# Changing an antibody Fv against a flavobacterial DUF7793 protein

The binder covered a surface of helices, loops and a short stretch of strand, where charged side chains lay among prolines and aromatic rings. The target was a DUF7793 domain-containing protein from Flavobacteriales, possibly just one domain of it. All complexes were modeled, and all binding outcomes were predictions drawn from those models.

Target sequence: MIKRELYSASITFDSNQILLVTFKDKVDVDLVEMIKLVDVSLEIVNNTPFYLIVDARNILGNINHEARDYITKHEAYSKLNIAQAIIVNNMPIKILANFYIKFYAQPNPVRMFSDFEEGREWLMSQ

Starting Fv: VH: EVQLVQSGAEVKKPGASVKVSCKASGYSFKYSTIYWVRQAPGQGLEWIGEIIADLLETNFNEKFKSRATLTVDTSTSTAYLELSSLRSEDTAVYYCARGKLLAYWGQGTLVTVSS VL: DIQMTQSPSSLSASVGDRVTITCKASQNIKFYLAWFQQKPGKAPKGLIRSADLLESGVPSRFSGSGSGTDFTLTISSLQPEDFATYYCQQTYSGSLTFGQGTKVEIK

Predicted starting complex, target first:
Amino acid sequence: MIKRELYSASITFDSNQILLVTFKDKVDVDLVEMIKLVDVSLEIVNNTPFYLIVDARNILGNINHEARDYITKHEAYSKLNIAQAIIVNNMPIKILANFYIKFYAQPNPVRMFSDFEEGREWLMSQ
Amino acid sequence: EVQLVQSGAEVKKPGASVKVSCKASGYSFKYSTIYWVRQAPGQGLEWIGEIIADLLETNFNEKFKSRATLTVDTSTSTAYLELSSLRSEDTAVYYCARGKLLAYWGQGTLVTVSS
Amino acid sequence: DIQMTQSPSSLSASVGDRVTITCKASQNIKFYLAWFQQKPGKAPKGLIRSADLLESGVPSRFSGSGSGTDFTLTISSLQPEDFATYYCQQTYSGSLTFGQGTKVEIK
């Protein structure tokens, strides 16, 4: 298991090819921080395809538009990412639906969960 | 290890129906998407449709939508394809596969439709 | 639906030859293109995903290239075990479509 710590998140990559990004509380992710997250992630996976878990249960801030646009358009990241599970708090259905619609526009499978193990289980079925 | 084991070969008359099973093991079936693909003798691969096991949502190739039914039984980790109103041109090997990347395939089920 | 057109439909080649198979999509599918190998009597086997990423255990003589609408599978030095039919498949949309296949015969 490889681990890195950034301002906004801890990032790990394990022998099951699971890249886990765990966001810290009280952080906002801007473009500069997202570039770092992506660069560190690509370094860790070293051209190995990966399953992505985004653990956003602790995040109180926001990922701004420029940051979201950057990761969405990042070709090398998208080519290596097999599927993505996003773990959130038990948020209202409206918020969950908005996240699902946004990520559903991507050809790679994306799904949201409130339970980490259910997200992981879904991810490993992909 | 991930395995998809399909039911045995079927011989049917025109107008009948066939139901092919695909039993999954070695992974959690609950969240799987099972794809169905067929191949007529000497022909290419043709997508029939898919089903998401826990959501029971289906998506079909329009060619098959009126005749194909996809179901799952999560208690037995088994997906089913039923194709009705069979014709001789439905003679094919029918495959199930798991995941959008189609990384895992069943062994195939030959369905022969003849008078 | 996104149409996938392969060429040639068949070819004959000798062991050691460089073989090139093309696949054209009816619309821009970025890099969301997979290649499969199928031997007689067997289920298809994945070779390449995302246009140019080799699947695990696939020999390095196989390579993929292209993006957008035009894609190529190349076998740099054909081996006797490469006798098979090859299919491209787009993974861009929810309506999965395959090319019609290319049969590679070894003399």

H: and L: mark the binder's heavy and light chains, and residues without a prefix belong to the target. Numbering runs sequentially along each chain and follows no antibody scheme. Each design was made from, and compared with, the baseline, meaning the best design up to that point.

## H:Y31→M, L:Y32→N and L:T91→L

Together, H:Y31→M, L:Y32→N and L:T91→L likely disfavored complex formation, by a wide margin. In CDR-H1, H:Y31 had lain against R111, F113, E118, E121 and W122 and hydrogen-bonded to E118. L:Y32 in CDR-L1 had rested on P107, which L:T91 in CDR-L3 only grazed.

The new design had no reliable placement on the target, so its contacts could not be read. Removing two aromatic rings was a plausible cause, but no single change could be blamed.

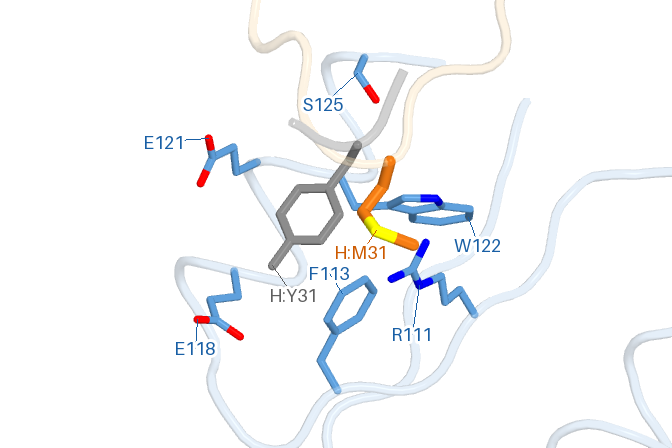
H:Y31→M, laid onto the earlier pose near R111, F113, E118, E121 and W122, with the old side chain gray, the new one orange and target residues blue. The close-ups each come from a single predicted structure, whose polar contacts are dashed; the text follows the consensus of the predictions, so the two can differ.

## H:S28→R, H:S32→Y and H:R98→T

With H:S28→R, H:S32→Y and H:R98→T introduced, the predicted verdict was severe impairment. In CDR-H1, H:S28 had hydrogen-bonded to E121 and H:S32 had brushed S125, while H:R98 in CDR-H3 had packed against S125. Again the model settled on no trustworthy arrangement. Two bulky replacements for serine may have crowded this helix, though shortening the arginine could also have mattered.

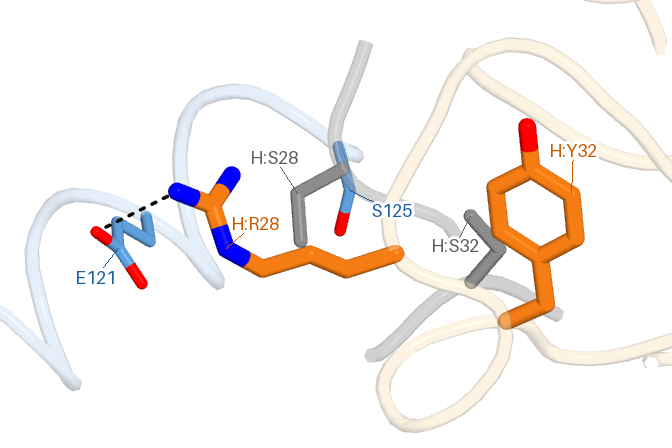
H:S28→R and H:S32→Y beside E121 and S125.

## L:T91→Y

When L:T91→Y was introduced, the prediction was tighter binding. The tyrosine touched P107 as lightly as the threonine had, so direct contact did not explain the gain. Elsewhere, H:E50 formed a hydrogen bond to Y104, suggesting that the larger CDR-L3 residue may have adjusted how the Fv sat. This design became the baseline.

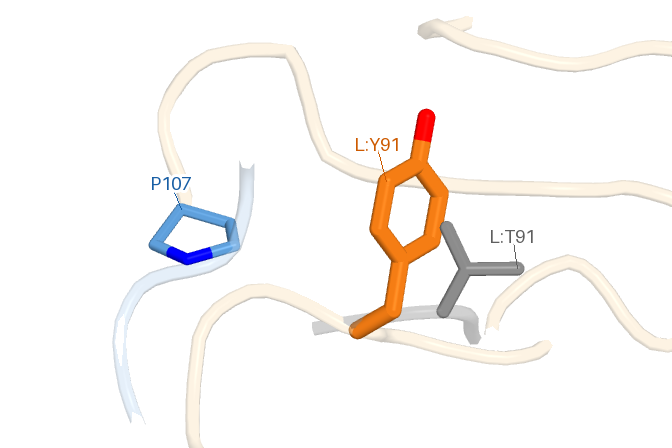
L:T91→Y near P107.

## L:L53→I

L:L53→I likely left complex formation essentially unaffected. Both isomers packed against K79 and L80 from CDR-L2, consistent with a site that accepted either branching pattern. Elsewhere, H:R98 gained a hydrogen bond to the S125 backbone and L:Y91 packed on P107, while L:Y32 lost its packing on N108. The baseline stood.

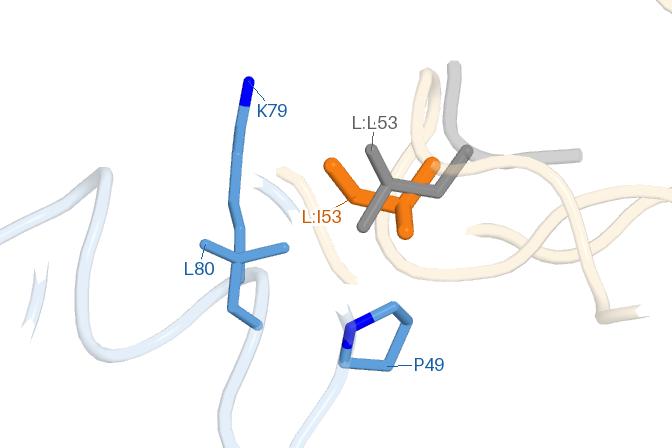
L:L53→I with P49, K79 and L80.

## L:Y32→I

For L:Y32→I, the computed verdict on binding was impairment. The baseline tyrosine had packed on P107 and N108 and hydrogen-bonded to N108. Isoleucine kept only the proline contact, and H:Y31 also stopped packing on E118. Hydrophobic bulk alone seemed a poor substitute for a ring with a polar tip, and the tyrosine stayed.

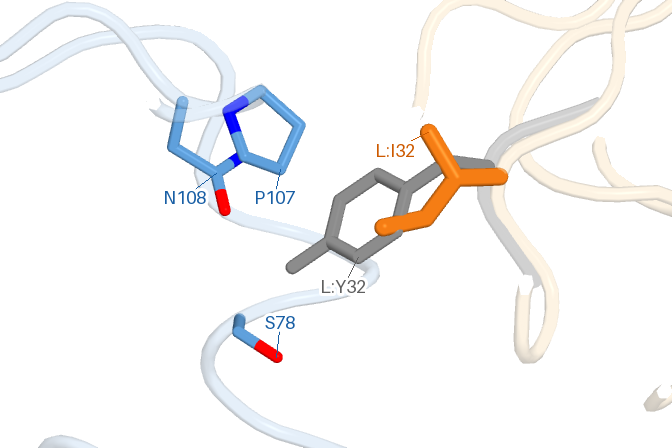
L:Y32→I with S78, P107 and N108.

## H:K100→R

Introducing H:K100→R gave looser predicted binding. This CDR-H3 lysine had packed on P107 and hydrogen-bonded to the Q106 backbone. Arginine bonded to the P107 backbone instead and extended its packing to P109, while L:Y92 gained contact with P107.

However, H:Y35 and H:E50 both lost their hydrogen bonds to Y104. The broader guanidinium group may have gained local contact at the expense of the neighboring fit. Lysine was retained.

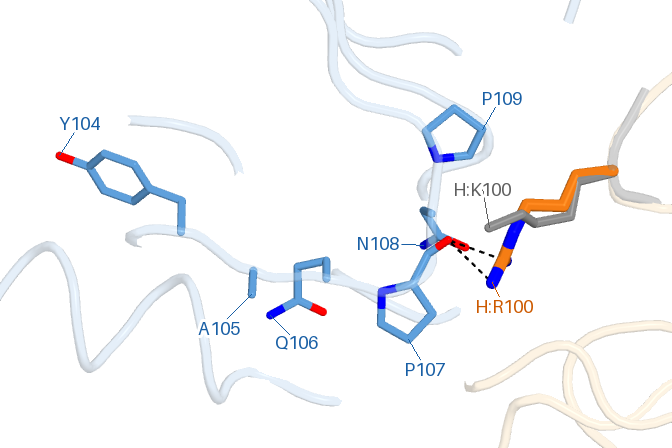
H:K100→R along the target loop from Y104 to P109.

## H:L55→E, H:K100→R and L:F31→Y

The combination of H:L55→E, H:K100→R and L:F31→Y likely disfavored complex formation strongly. In CDR-H2, H:L55 traded its packing on A97, Y100 and I101 for a glutamate salt bridge with R111. H:R100 behaved as it had alone. In CDR-L1, L:Y31 kept the phenylalanine's contacts with E75, S78 and K79 and added a hydrogen bond to the K79 backbone.

H:Y31 lost contacts with E118 and S125, and H:Y35 its bond to Y104. The new polar links apparently could not offset these losses and the uncovered hydrophobic patch. None of the changes was kept.

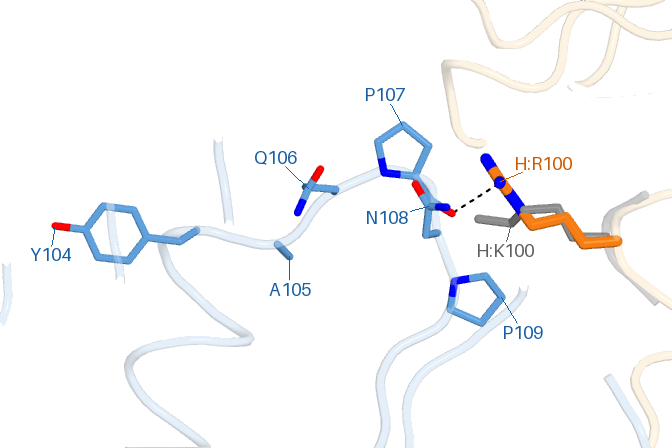
H:K100→R, one of this design's changes, beside Q106, P107 and P109.

## L:Y32→D

With L:Y32→D, the predicted verdict was heavy impairment. Aspartate lost the tyrosine's contacts with N108 and scarcely reached P107, and the H:Y35 bond to Y104 disappeared. Its larger penalty compared with isoleucine suggested that covering the proline mattered, a job for which a short, charged side chain was poorly suited. The baseline was unchanged.

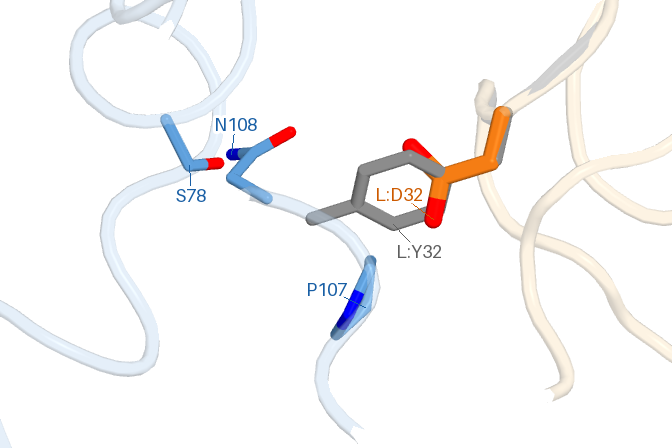
L:Y32→D with S78, P107 and N108.

## H:I52→D, H:D54→E and H:E57→L

When H:I52→D, H:D54→E and H:E57→L entered CDR-H2, the model pointed to looser binding. H:I52 had packed on Y100 and Y104, whereas aspartate paired with R111. H:E54 preserved the existing salt bridge to that arginine, and H:L57 lost the glutamate's contact with I101.

The pose shifted, and H:S28 and H:Y31 came away from E121. A second acid at R111 seemed a poor trade for the lost packing, although the changes were not separated. The design was set aside.

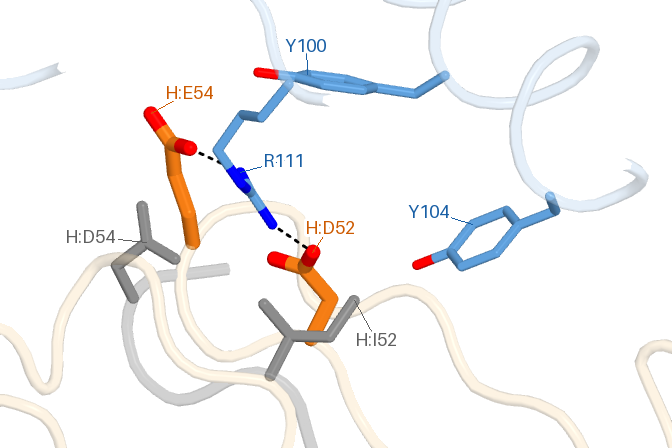
H:I52→D and H:D54→E near Y100, Y104 and R111.

## H:N59→F

H:N59→F likely favored complex formation. Asparagine at this CDR-H2 position had hardly reached Y104, while phenylalanine packed against it. A broad nonpolar ring probably covered the target tyrosine better than a small amide could. This design became the baseline, carrying L:Y91 with it.

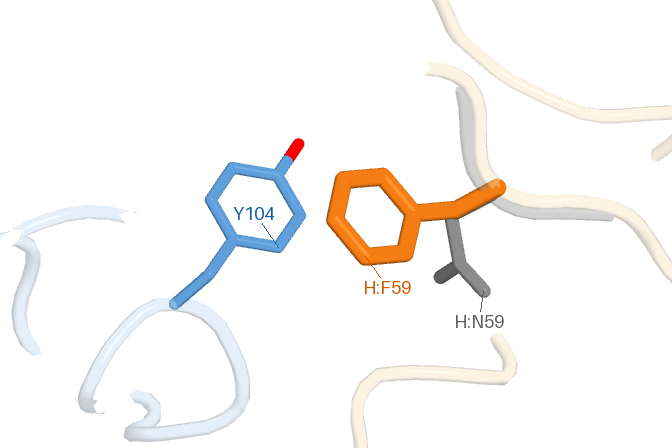
H:N59→F beside Y104.

## H:I52→V, L:R49→M and L:L53→I

With H:I52→V, L:R49→M and L:L53→I introduced, the computed verdict was improvement. Valine preserved the packing on Y100 and Y104. The framework residue L:R49 had only skimmed I82 in this baseline, whereas methionine packed on P49. L:I53 settled against P49, K79 and L80, where leucine now made only slight contact with the last two.

H:Y27 gained packing on S125, and H:R98 bonded to the M124 and S125 backbones, although the H:S28 bond to E121 and the H:Y35 bond to Y104 were lost. Better nonpolar coverage around P49 was a plausible explanation, but L:L53→I alone had been neutral earlier and credit could not be assigned. All three changes entered the baseline.

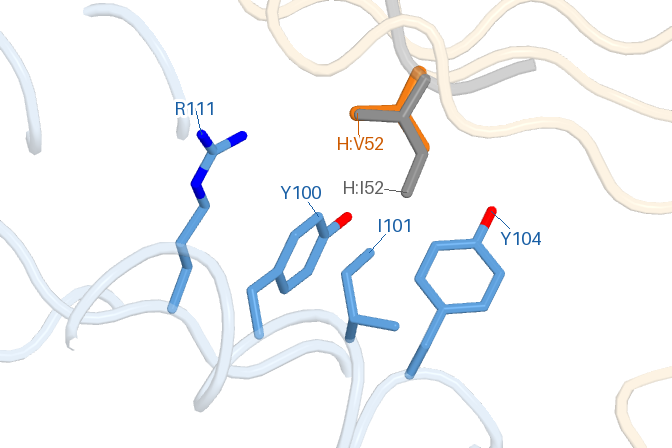
H:I52→V with Y100, I101, Y104 and R111.

## H:Y35→P, H:G99→Y and L:Y92→W

Introducing H:Y35→P, H:G99→Y and L:Y92→W led to looser modeled binding. Proline gave up the faint contact of H:Y35 with Y104. In CDR-H3, H:G99 had grazed Q126, and its replacement packed on Y104. In CDR-L3, tryptophan packed on P107, which L:Y92 had only brushed.

Despite this added contact, H:K100 lost its bond to the Q106 backbone and H:L101 left I82. Adding proline and removing glycine may have strained the loops. The baseline was kept.

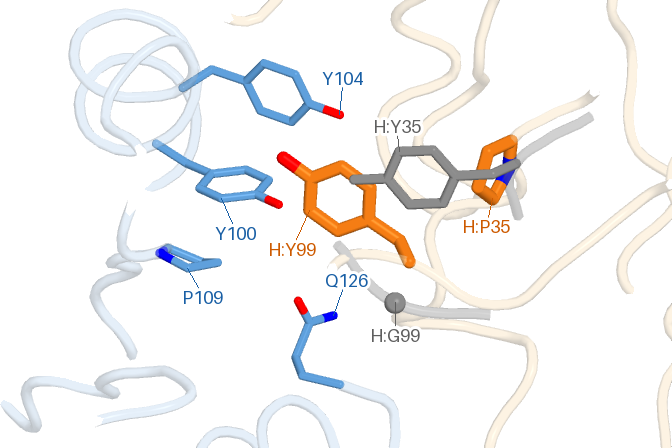
H:G99→Y and H:Y35→P with Y100, Y104, P109 and Q126.

## H:F59→L

H:F59→L likely disfavored complex formation. Leucine made no lasting target contact, and H:E50 also lost its bond and packing with Y104. New hydrogen bonds to E121 and Q126 evidently did not compensate. Since asparagine had also fallen short, the position seemed to need the ring's reach and flat face. Phenylalanine stayed.

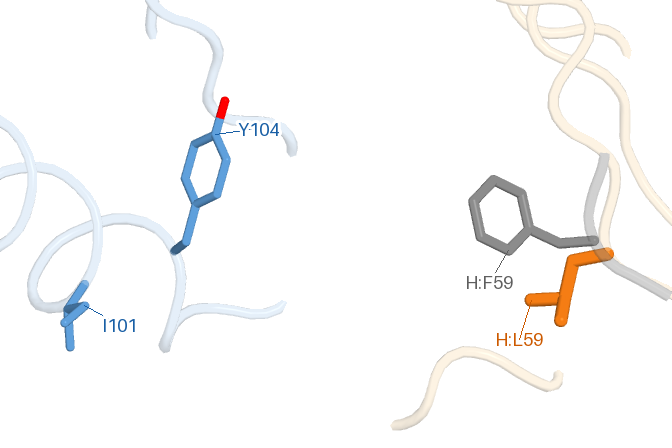
H:F59→L near I101 and Y104.

## L:Y91→F

For L:Y91→F, the predicted verdict was no appreciable change. Either ring made only glancing contact with P107. The hydroxyl thus appeared dispensable, and the earlier gain over threonine probably came from aromatic bulk. The baseline kept its tyrosine.

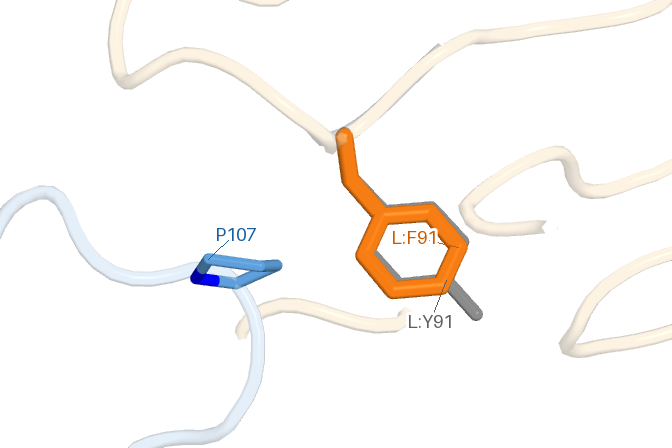
L:Y91→F near P107.

## H:D54→Q, H:R98→Q and L:D52→Q

With H:D54→Q, H:R98→Q and L:D52→Q in place, looser binding was predicted. The salt bridges from H:D54 to R111 and from L:D52, in CDR-L2, to K79 became neutral hydrogen bonds. H:Q98 kept the arginine's bond to the S125 backbone but lost the M124 bond and the packing on S125. Contacts with A97 and I82 also vanished.

The amides probably gave weaker versions of the charged interactions, though their separate costs were unknown. None was adopted.

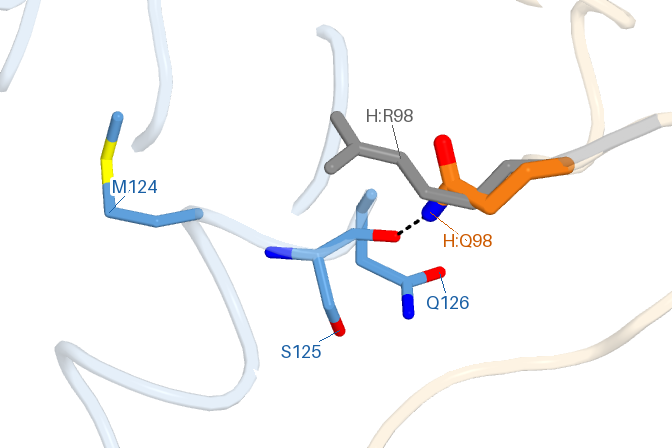
H:R98→Q with M124, S125 and Q126.

## H:L55→D

H:L55→D likely disfavored complex formation. Leucine had packed on A97, Y100, I101 and R111, while aspartate held no steady contact, even with the arginine. H:E50 and H:V52 also lost hold of Y104, although bonds to E121 and Q126 appeared. As the earlier glutamate had hinted, this patch seemed to need nonpolar cover more than another charge. Leucine remained.

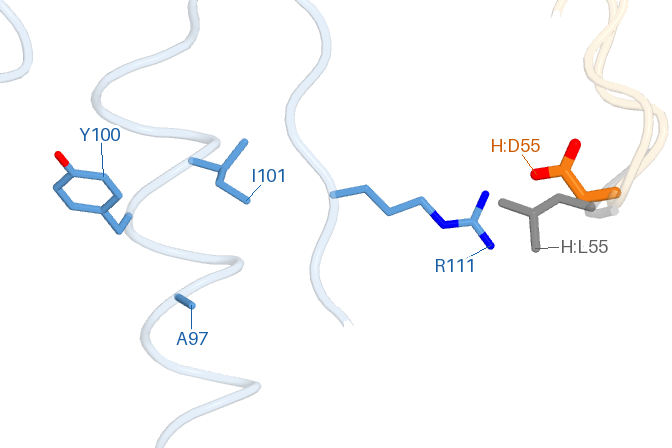
H:L55→D with A97, Y100, I101 and R111.

## What the predictions favored

The best design carried H:I52→V, H:N59→F, L:R49→M, L:L53→I and L:T91→Y. It had a confidently modeled interface and was predicted to bind far better than the starting Fv.

Final Fv: VH: EVQLVQSGAEVKKPGASVKVSCKASGYSFKYSTIYWVRQAPGQGLEWIGEIVADLLETFFNEKFKSRATLTVDTSTSTAYLELSSLRSEDTAVYYCARGKLLAYWGQGTLVTVSS VL: DIQMTQSPSSLSASVGDRVTITCKASQNIKFYLAWFQQKPGKAPKGLIMSADILESGVPSRFSGSGSGTDFTLTISSLQPEDFATYYCQQYYSGSLTFGQGTKVEIK

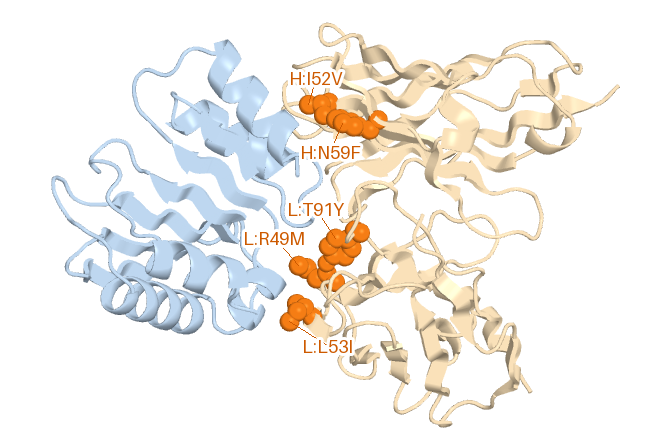
The whole final complex, with the target pale blue, the binder pale orange and side chains that differ from the start as orange spheres.

The predictions favored nonpolar cover across A97, Y100, I101 and Y104, supplied by leucine at H:55, a branched aliphatic at H:52 and an aromatic ring at H:59, with H:E50 bonding to Y104. Along the loop from Q106 to P109, they preferred tyrosine at L:32 and lysine at H:100, with either tyrosine or phenylalanine at L:91.

Support for the rest came from grouped changes or modeled contacts. It pointed to H:Y31 against F113, E118 and W122, L:F31 against E75 and K79, and hydrophobic residues at L:49 and L:53 around P49. It also favored acids at H:54 and L:52 facing R111 and K79, and arginine at H:98 by M124 and S125.

The predictions argued against acids at H:55 or L:32, aliphatic substitutes for the rings at H:59 and L:32, and arginine at H:100. Trading established packing for an extra salt bridge to R111 was also something to avoid.